Editing a nanobody against an Ectobacillus SCP2 domain-containing protein

The target was an SCP2 domain-containing protein from Ectobacillus.

Target sequence: MISLLQSFAMHAQGQEHLKPLLPKQERAVSFRFGGESCTIRLSQQGITVSEGEESVEVVTVQQEEDLQKLLAGAVRMQPLLRRKGMVYTGTYRTLLLLESLFYVSQPLEQGA

Starting nanobody, numbered sequentially along the chain: EVQLVESGGGLVQAGGSLRLSCVASGIISSLNFMAWYRQPPGNERDWVATILGGHTIYADSVKGRFTVSRDNAKNTLYLQMNSLEPEDTATYYCWDRDRRIWGQGTLVTVSS

Folding the sequences together gives this model.
């Protein structure tokens, strides 16, 4: 789990189109899967991931595959929450931040 | 700038195999966050597979039949497609998330 989130964070930091989505003051969100936990920290200064549950705002992941698809940009977060593939405890503002961050992982549609 | 060129498409019988290549040119970071999409005739682009760091992630419809790999020395992303079905007929595109660019596409036609 942590290596997957670290890979995502490394690539997201290099993306100029993501900077407007990131908060000026750091927001921390913890991810839980099985007995494993890690914390992602999001700000305009950077995106980092550390081991352990260090935030009260928590995403509990039921299936590792759902997290993989979310980070790949293949699924949206709201459907996962509705079908209980993920459970989120925290503020709505942070949920919107997470959904916006993962949504822009999808490629822009090639339009005519 | 970076350009992506897909190749390896063609006509193949159901049950057959093809390997697609996506060659990246220009100034390149590693091929660590890239994806394959496909566009069936008359339909929208569908996600096929993603490589994210050391992780490979697949759509359910291709899992077990398709394999993504990369060769960073050759700046090439591969899609090995086995047990092809007529429903796999599409133009296949590679996508570089970090640079948000598409390749030109390569047509795969699977006859029954």
């Amino acid at each position: 789990m942590i290596s997957l989130l670290q890979s995502f964070a490394m690539h997201a930091q290099g993306q100029e189109h993501l900077k407007p989505l990131l908060p000026k003051q750091e927001r921390a969100v913890s991810f839980r899967f099985g007995g494993e936990s890690c914390t992602i920290r999001l700000s305009q200064q950077g995106i980092t991931v550390s081991e352990g549950e260090e935030s009260v705002e928590v995403v509990t992941v039921q299936q590792e595959e759902d997290l993989q698809k979310l980070l790949a940009g293949a699924v949206r977060m709201q459907p996962l929450l509705r079908r209980k593939g993920m459970v989120y405890t925290g503020t709505y503002r942070t949920l919107l931040l997470l959904e916006s961050l993962f949504y822009v992982s999808q490629p822009l549609e090639q339009g005519a | 700038e970076v350009q992506l060129v897909e190749s390896g498409g063609g006509l193949v019988q159901a049950g057959g195999s093809l390997r697609l290549s996506c060659v990246a040119s220009g100034i390149i970071s590693s091929l660590n966050f890239m994806a394959w999409y496909r566009q069936p005739p008359g339909n929208e682009r569908d996600w096929v597979a993603t490589i994210l760091g050391g992780h490979t992630i697949y759509a359910d419809s291709v899992k077990g039949r398709f394999t993504v790999s990369r060769d960073n020395a050759k700046n090439t992303l591969y899609l090995q497609m086995n047990s092809l079905e007529p429903e796999d007929t599409a133009t296949y595109y590679c996508w570089d998330r970090d640079r948000r660019i598409w390749g030109q596409g390569t047509l795969v036609t699977v006859s029954s």

All structures and binding effects were computed rather than measured.

The first design was H55R/R100D. His55 in CDR2 had hydrogen-bonded to the target's Ser3 and Leu4 backbone, and Arg100 in CDR3 to the target's His17. The prediction flagged a large affinity loss, with no reliable binding pose. Either the added charge at 55 or the charge reversal at 100 could have been responsible.

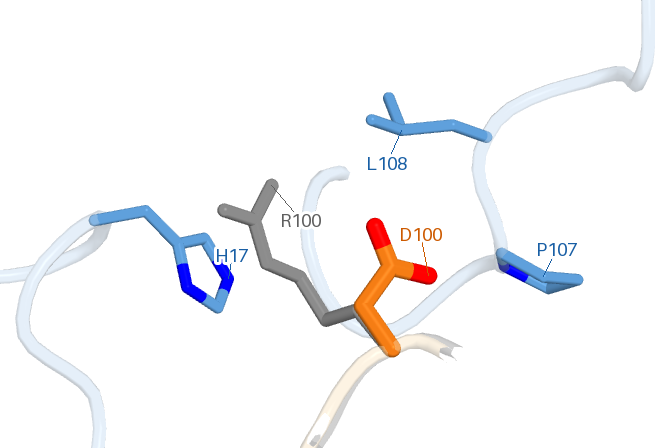
R100D laid onto the parent's pose, with the old side chain gray, the new one orange and target residues His17, Pro107 and Leu108 blue. Here and below, any dashes link polar atoms that lie close in one sampled model; only those that persist from model to model count as bonds in the text.

In L52K/R97L, CDR2's Leu52 had rested against the target's Leu4, Ser7 and Phe8, while CDR3's Arg97 had hydrogen-bonded to the target's Ser105. This variant was predicted to bind far less strongly than the parent and could not be placed with confidence. Putting a charge on a greasy patch and removing hydrogen-bond donors were both plausible costs.

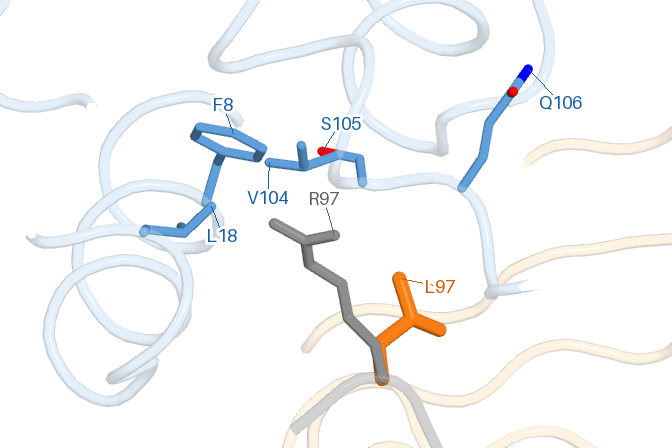
R97L laid onto the parent's pose, near the target's Phe8, Val104 and Ser105.

L52H/D98Q changed the same leucine along with CDR3's Asp98, which had hydrogen-bonded to the target's His11 and Gln15. It performed far worse than the parent in the model, yielding no dependable complex. The two edits' effects could not be separated.

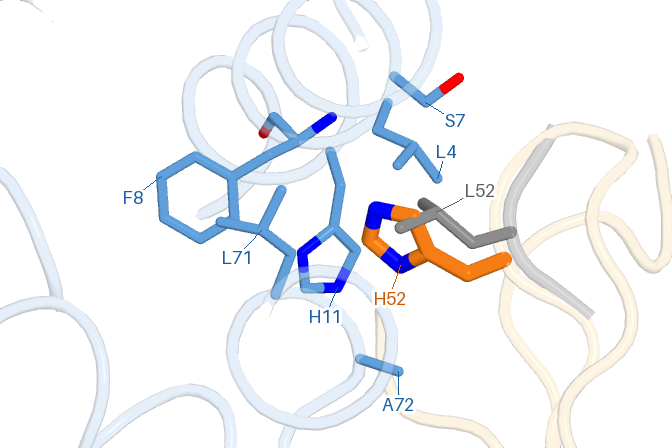
L52H near the target's Leu4, Ser7 and Phe8.

L52Y changed only that leucine, the partner of the target's Leu4, Ser7 and Phe8. Predicted binding was much weaker than the parent's, and the pose was uncertain. This helical patch probably suited a compact aliphatic side chain better than a large ring.

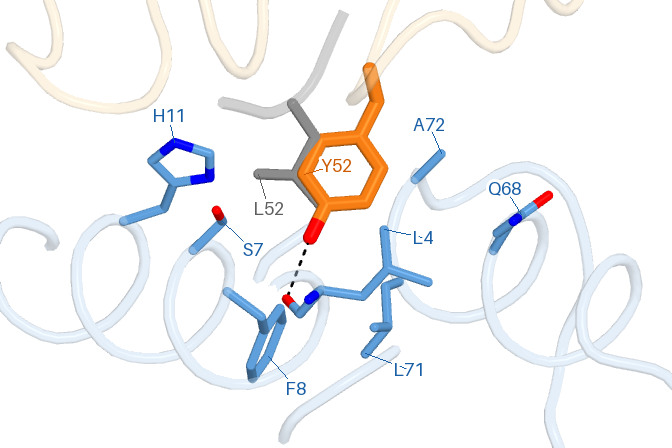
L52Y near the target's Leu4, Phe8 and Leu71.

S29D replaced a CDR1 serine that had no steady contact with the target. The computed consequence was a gain in binding, and this design became the parent. Asp29 made no steady contact either, so the contacts did not explain the gain.

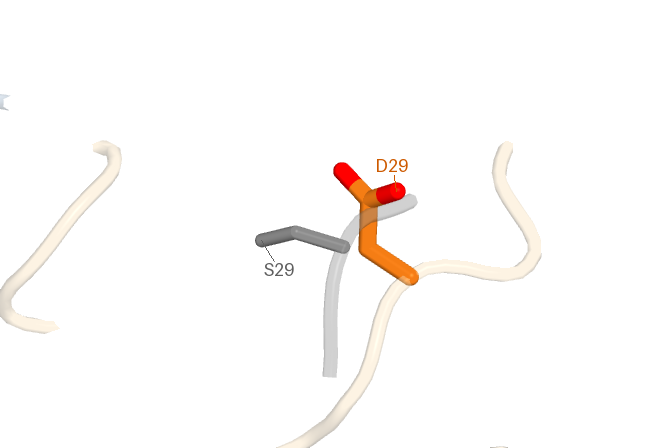
S29D, with no target residue close enough to draw.

T50E altered a CDR2 threonine that lay against the target's Ala72. The model signalled a large affinity loss and settled on no convincing pose. A longer, charged side chain probably could not be accommodated against the alanine's methyl group.

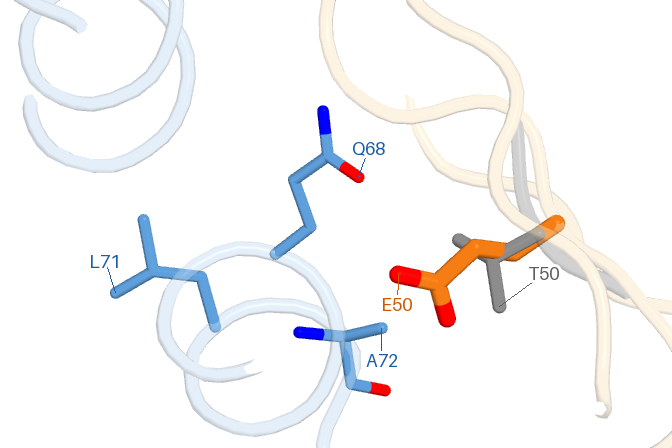
T50E laid onto the parent's pose, near the target's Gln68, Leu71 and Ala72.

R100N replaced the CDR3 arginine that had touched and hydrogen-bonded to the target's His17. The variant was expected to bind less strongly than the parent. Asn100 lay against the target's Leu108 instead, without that bond, suggesting that arginine's reach and hydrogen-bond donors were useful here.

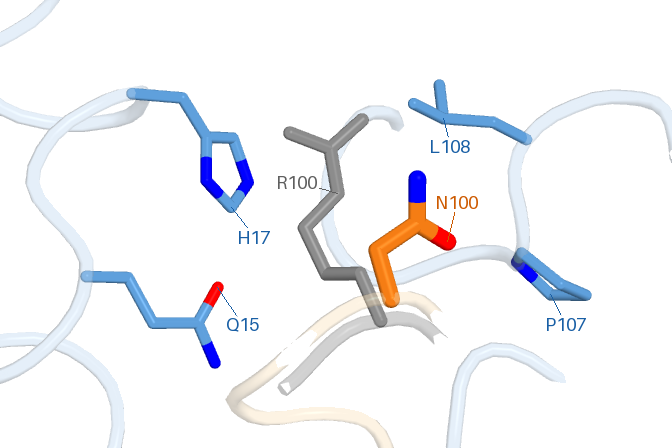
R100N near the target's His17, Pro107 and Leu108.

Y58E changed a CDR2 tyrosine that only grazed the target's Glu65 and Lys69. In the prediction it fared far worse than the parent, with no trustworthy pose. Such light contacts did not account for this, although repulsion from the target's Glu65 or lost support for CDR2 was conceivable.

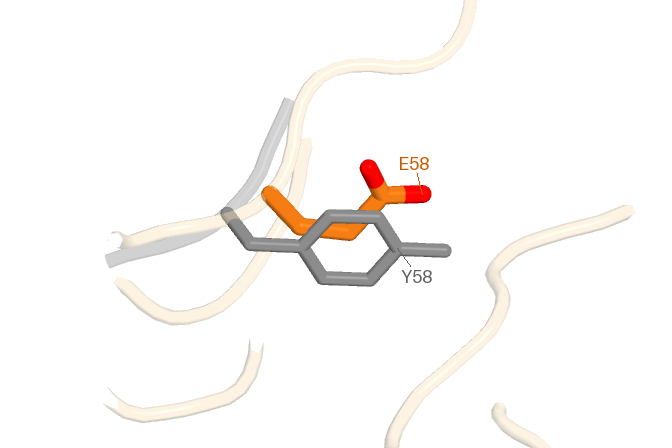
Y58E, with no target residue near enough to show.

D98S shortened the CDR3 aspartate that hydrogen-bonded to the target's His11 and, through its own backbone, to the target's Gln15. Modelled binding was stronger than the parent's, and the edit was carried forward. Ser98 merely brushed those residues, but the binder's Phe33, Trp47 and Leu52 gained contacts with the target's Met10, Ala72 and Leu71, respectively. Meanwhile, Leu52 left the target's Leu4, and Arg97 lost contacts with the target's Ser105. The gain may have come from this resettling of the interface.

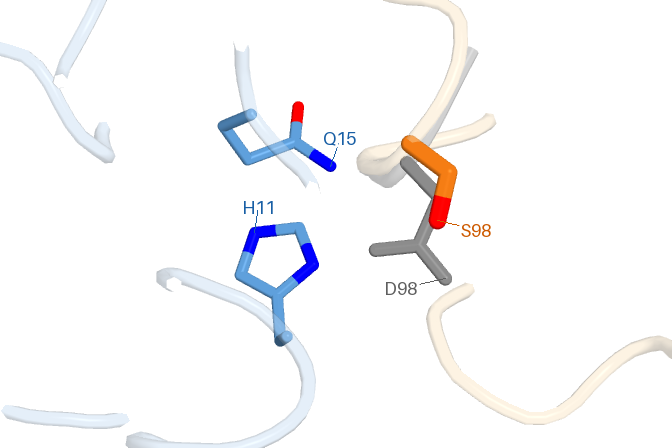
D98S near the target's His11 and Gln15.

H55R/I57L edited CDR2, where His55 touched and hydrogen-bonded to the target's Ser3 and Leu4, and Ile57 met the target's Gln68 and Ala72. The predicted result was a large loss, with no well-defined complex. Arg55 had now appeared in two such losses, making it suspect, but it had never been tested alone.

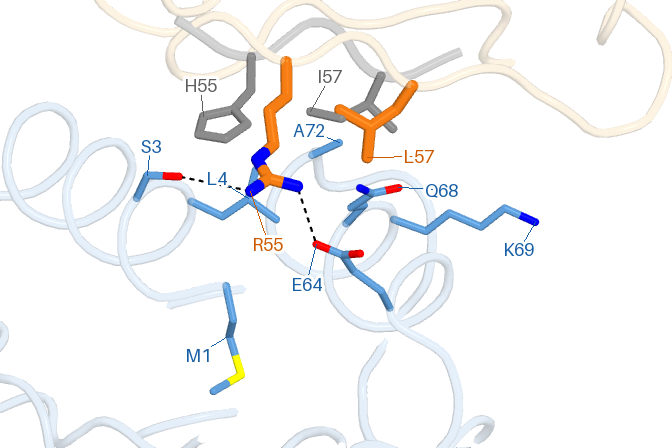
H55R/I57L near the target's Ser3, Leu4, Gln68 and Ala72.

F33W enlarged the CDR1 ring that sat against the target's Met10 and His11. The calculation pointed to a steep drop in affinity. Trp33 reached the target's Phe8, His11, Ala12 and Gln15, but the binder's Trp47 lost the target's Ala72, and Leu52 lost the target's Leu71. The bigger ring probably gained its contacts by displacing its neighbours.

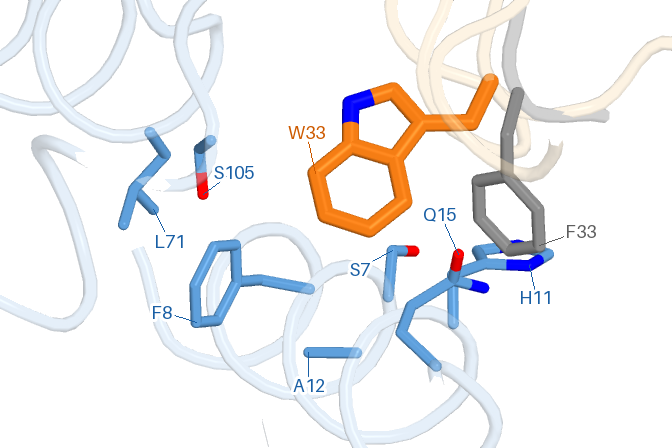
F33W near the target's Phe8, His11, Ala12 and Gln15.

R97N/S98D changed CDR3, where Arg97 touched the target's His11 and hydrogen-bonded to the target backbone at Leu71 and Ala72, and Ser98 made only glancing contacts. The variant was predicted to bind more strongly than the parent and took its place. Asn97 hydrogen-bonded to the target's Val104 backbone and, through its own backbone, to the target's Gln15, while the restored Asp98 bonded to the target's His11. The binder's Phe33 and Leu52 also picked up the target's Phe8 and Leu4, respectively. This design differed from the earlier S29D parent only by R97N, suggesting that a short amide fitted better than arginine, at least beside Asp98.

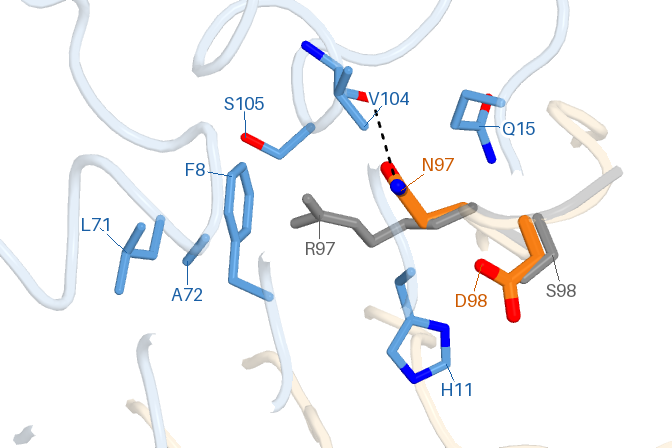
R97N/S98D near the target's His11, Gln15 and Val104.

N97K replaced that asparagine, with its bonds to the target's Gln15 and Val104. It performed far worse than the parent in the model. Lys97 bonded to the target's Ala72 backbone instead, and the binder's Trp47, Leu52 and Trp95 each lost some contact. Like arginine, lysine was probably longer than this position preferred.

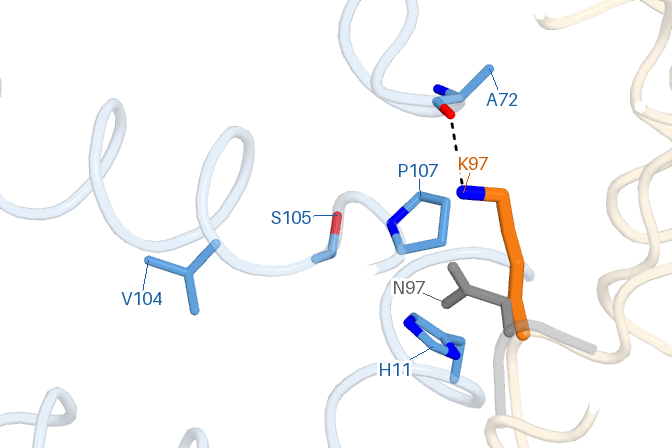
N97K near the target's Ala72, Val104 and Ser105.

L52F changed the CDR2 leucine, by then touching the target's Leu4, Ser7, Phe8 and His11. Computed binding was much weaker than the parent's. Phe52 kept the target's Leu4 and Ser7 and reached Leu71, but lost Phe8 and His11, and CDR3's contacts shifted. Since phenylalanine lacks tyrosine's hydroxyl, ring size or shape was the likelier problem for both.

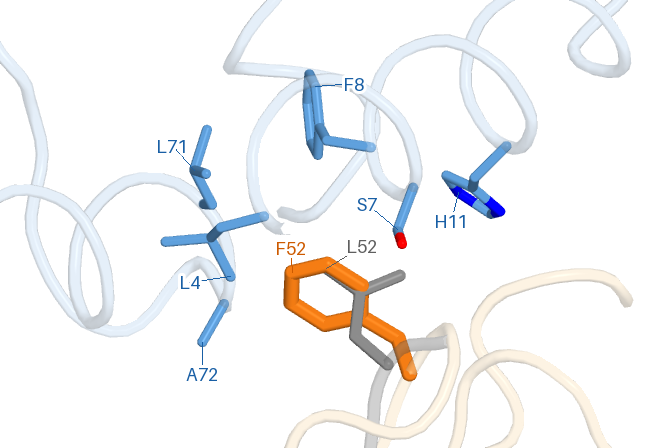
L52F near the target's Leu4, Ser7, Phe8 and Leu71.

W95F shrank the CDR3 tryptophan that covered the target's Pro107 and Leu108. The predicted consequence was a loss in binding. Phe95 reached only the proline, and the binder's Asn97 lost its bonds to the target's Gln15 and Val104. The broader indole probably both covered this loop and helped position CDR3.

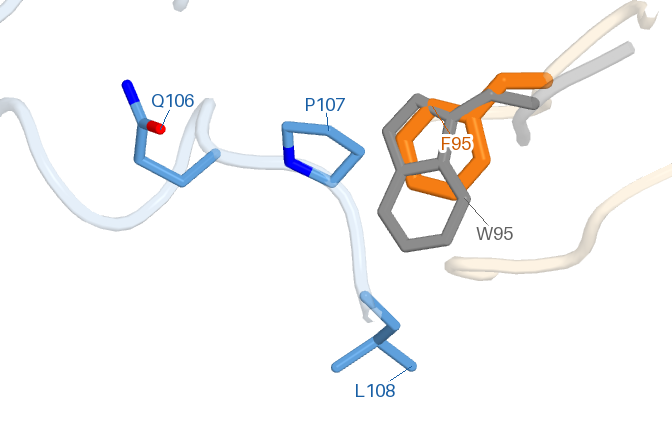
W95F near the target's Pro107 and Leu108.

H55W enlarged the CDR2 histidine that hydrogen-bonded to the target's Ser3 and touched its Leu4. The prediction indicated about the same affinity, and the parent was retained. Trp55 preserved both interactions and added contact with the target's Met1. Either ring can donate a hydrogen bond, and this position apparently had room to spare.

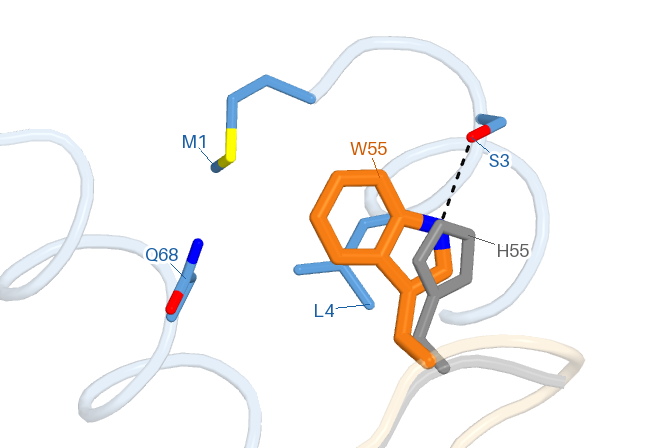
H55W near the target's Met1, Ser3 and Leu4.

F33M/N97K replaced Phe33, which contacted the target's Phe8 and His11, and Asn97, which bonded to the target's Gln15 and Val104. The variant was expected to bind far less strongly than the parent. Met33 met the target's His11 and Ala72, Lys97 again bonded to the target's Ala72 backbone, and the binder's Trp47 lost the target's Lys69 and Ala72. N97K alone had produced a large predicted loss, so methionine's own effect remained unclear.

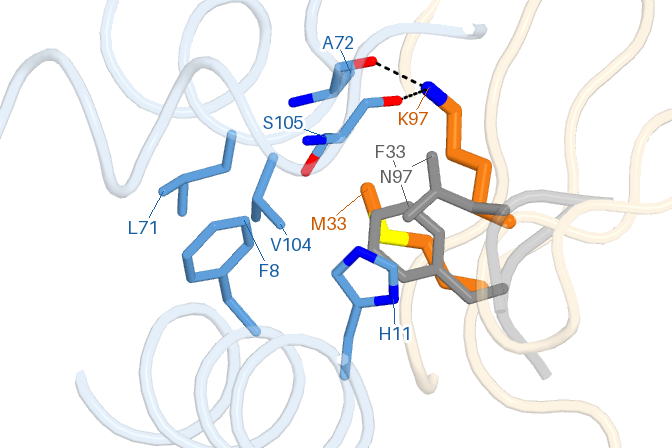
F33M/N97K near the target's Phe8, His11 and Ala72.

The best design overall carried S29D/R97N, with position 98 back at aspartate. It had a confidently modelled interface and was predicted to bind far better than the starting nanobody.

Final sequence: EVQLVESGGGLVQAGGSLRLSCVASGIIDSLNFMAWYRQPPGNERDWVATILGGHTIYADSVKGRFTVSRDNAKNTLYLQMNSLEPEDTATYYCWDNDRRIWGQGTLVTVSS

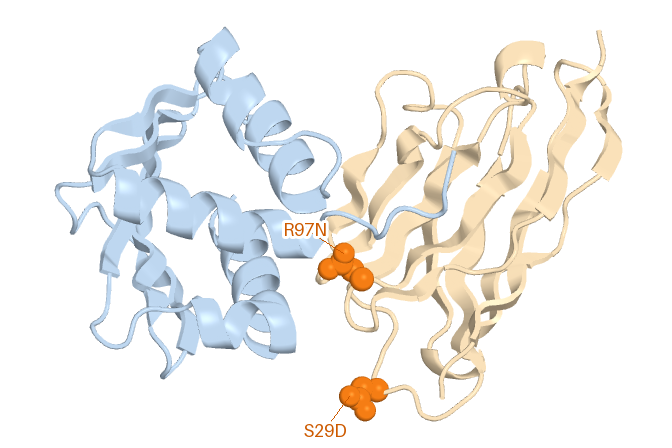
The whole final complex, with the target pale blue, the binder pale orange and the side chains of S29D/R97N as orange spheres.

Against this target, the predictions favored closely fitting hydrophobic side chains on the first helix: binder Leu52 and Phe33 against the target's Leu4, Phe8 and His11, with histidine or tryptophan at 55 bonding to the target's Ser3. They favored a small, uncharged Thr50 against the target's Ala72 and a broad Trp95 over the target's Pro107 and Leu108. The polar side of CDR3 did best with a short Asn97, Asp98 beside the target's His11, and a long Arg100, which in the final model bonded to the target backbone at Val104 and Gln106. Asp29 was favored for reasons the contacts did not reveal.

The binder's framework also contributed, though it was never edited: Trp47 lay against the target's Lys69, Ala72 and Ala74, Asp60 formed a salt bridge with the target's Lys69, and Tyr37 and Trp102 met the target's Pro107. The predictions argued against aromatic rings at binder position 52, tryptophan at 33, glutamate at 50 or 58, lysine at 97, phenylalanine at 95 and asparagine at 100, and less certainly against arginine at 55.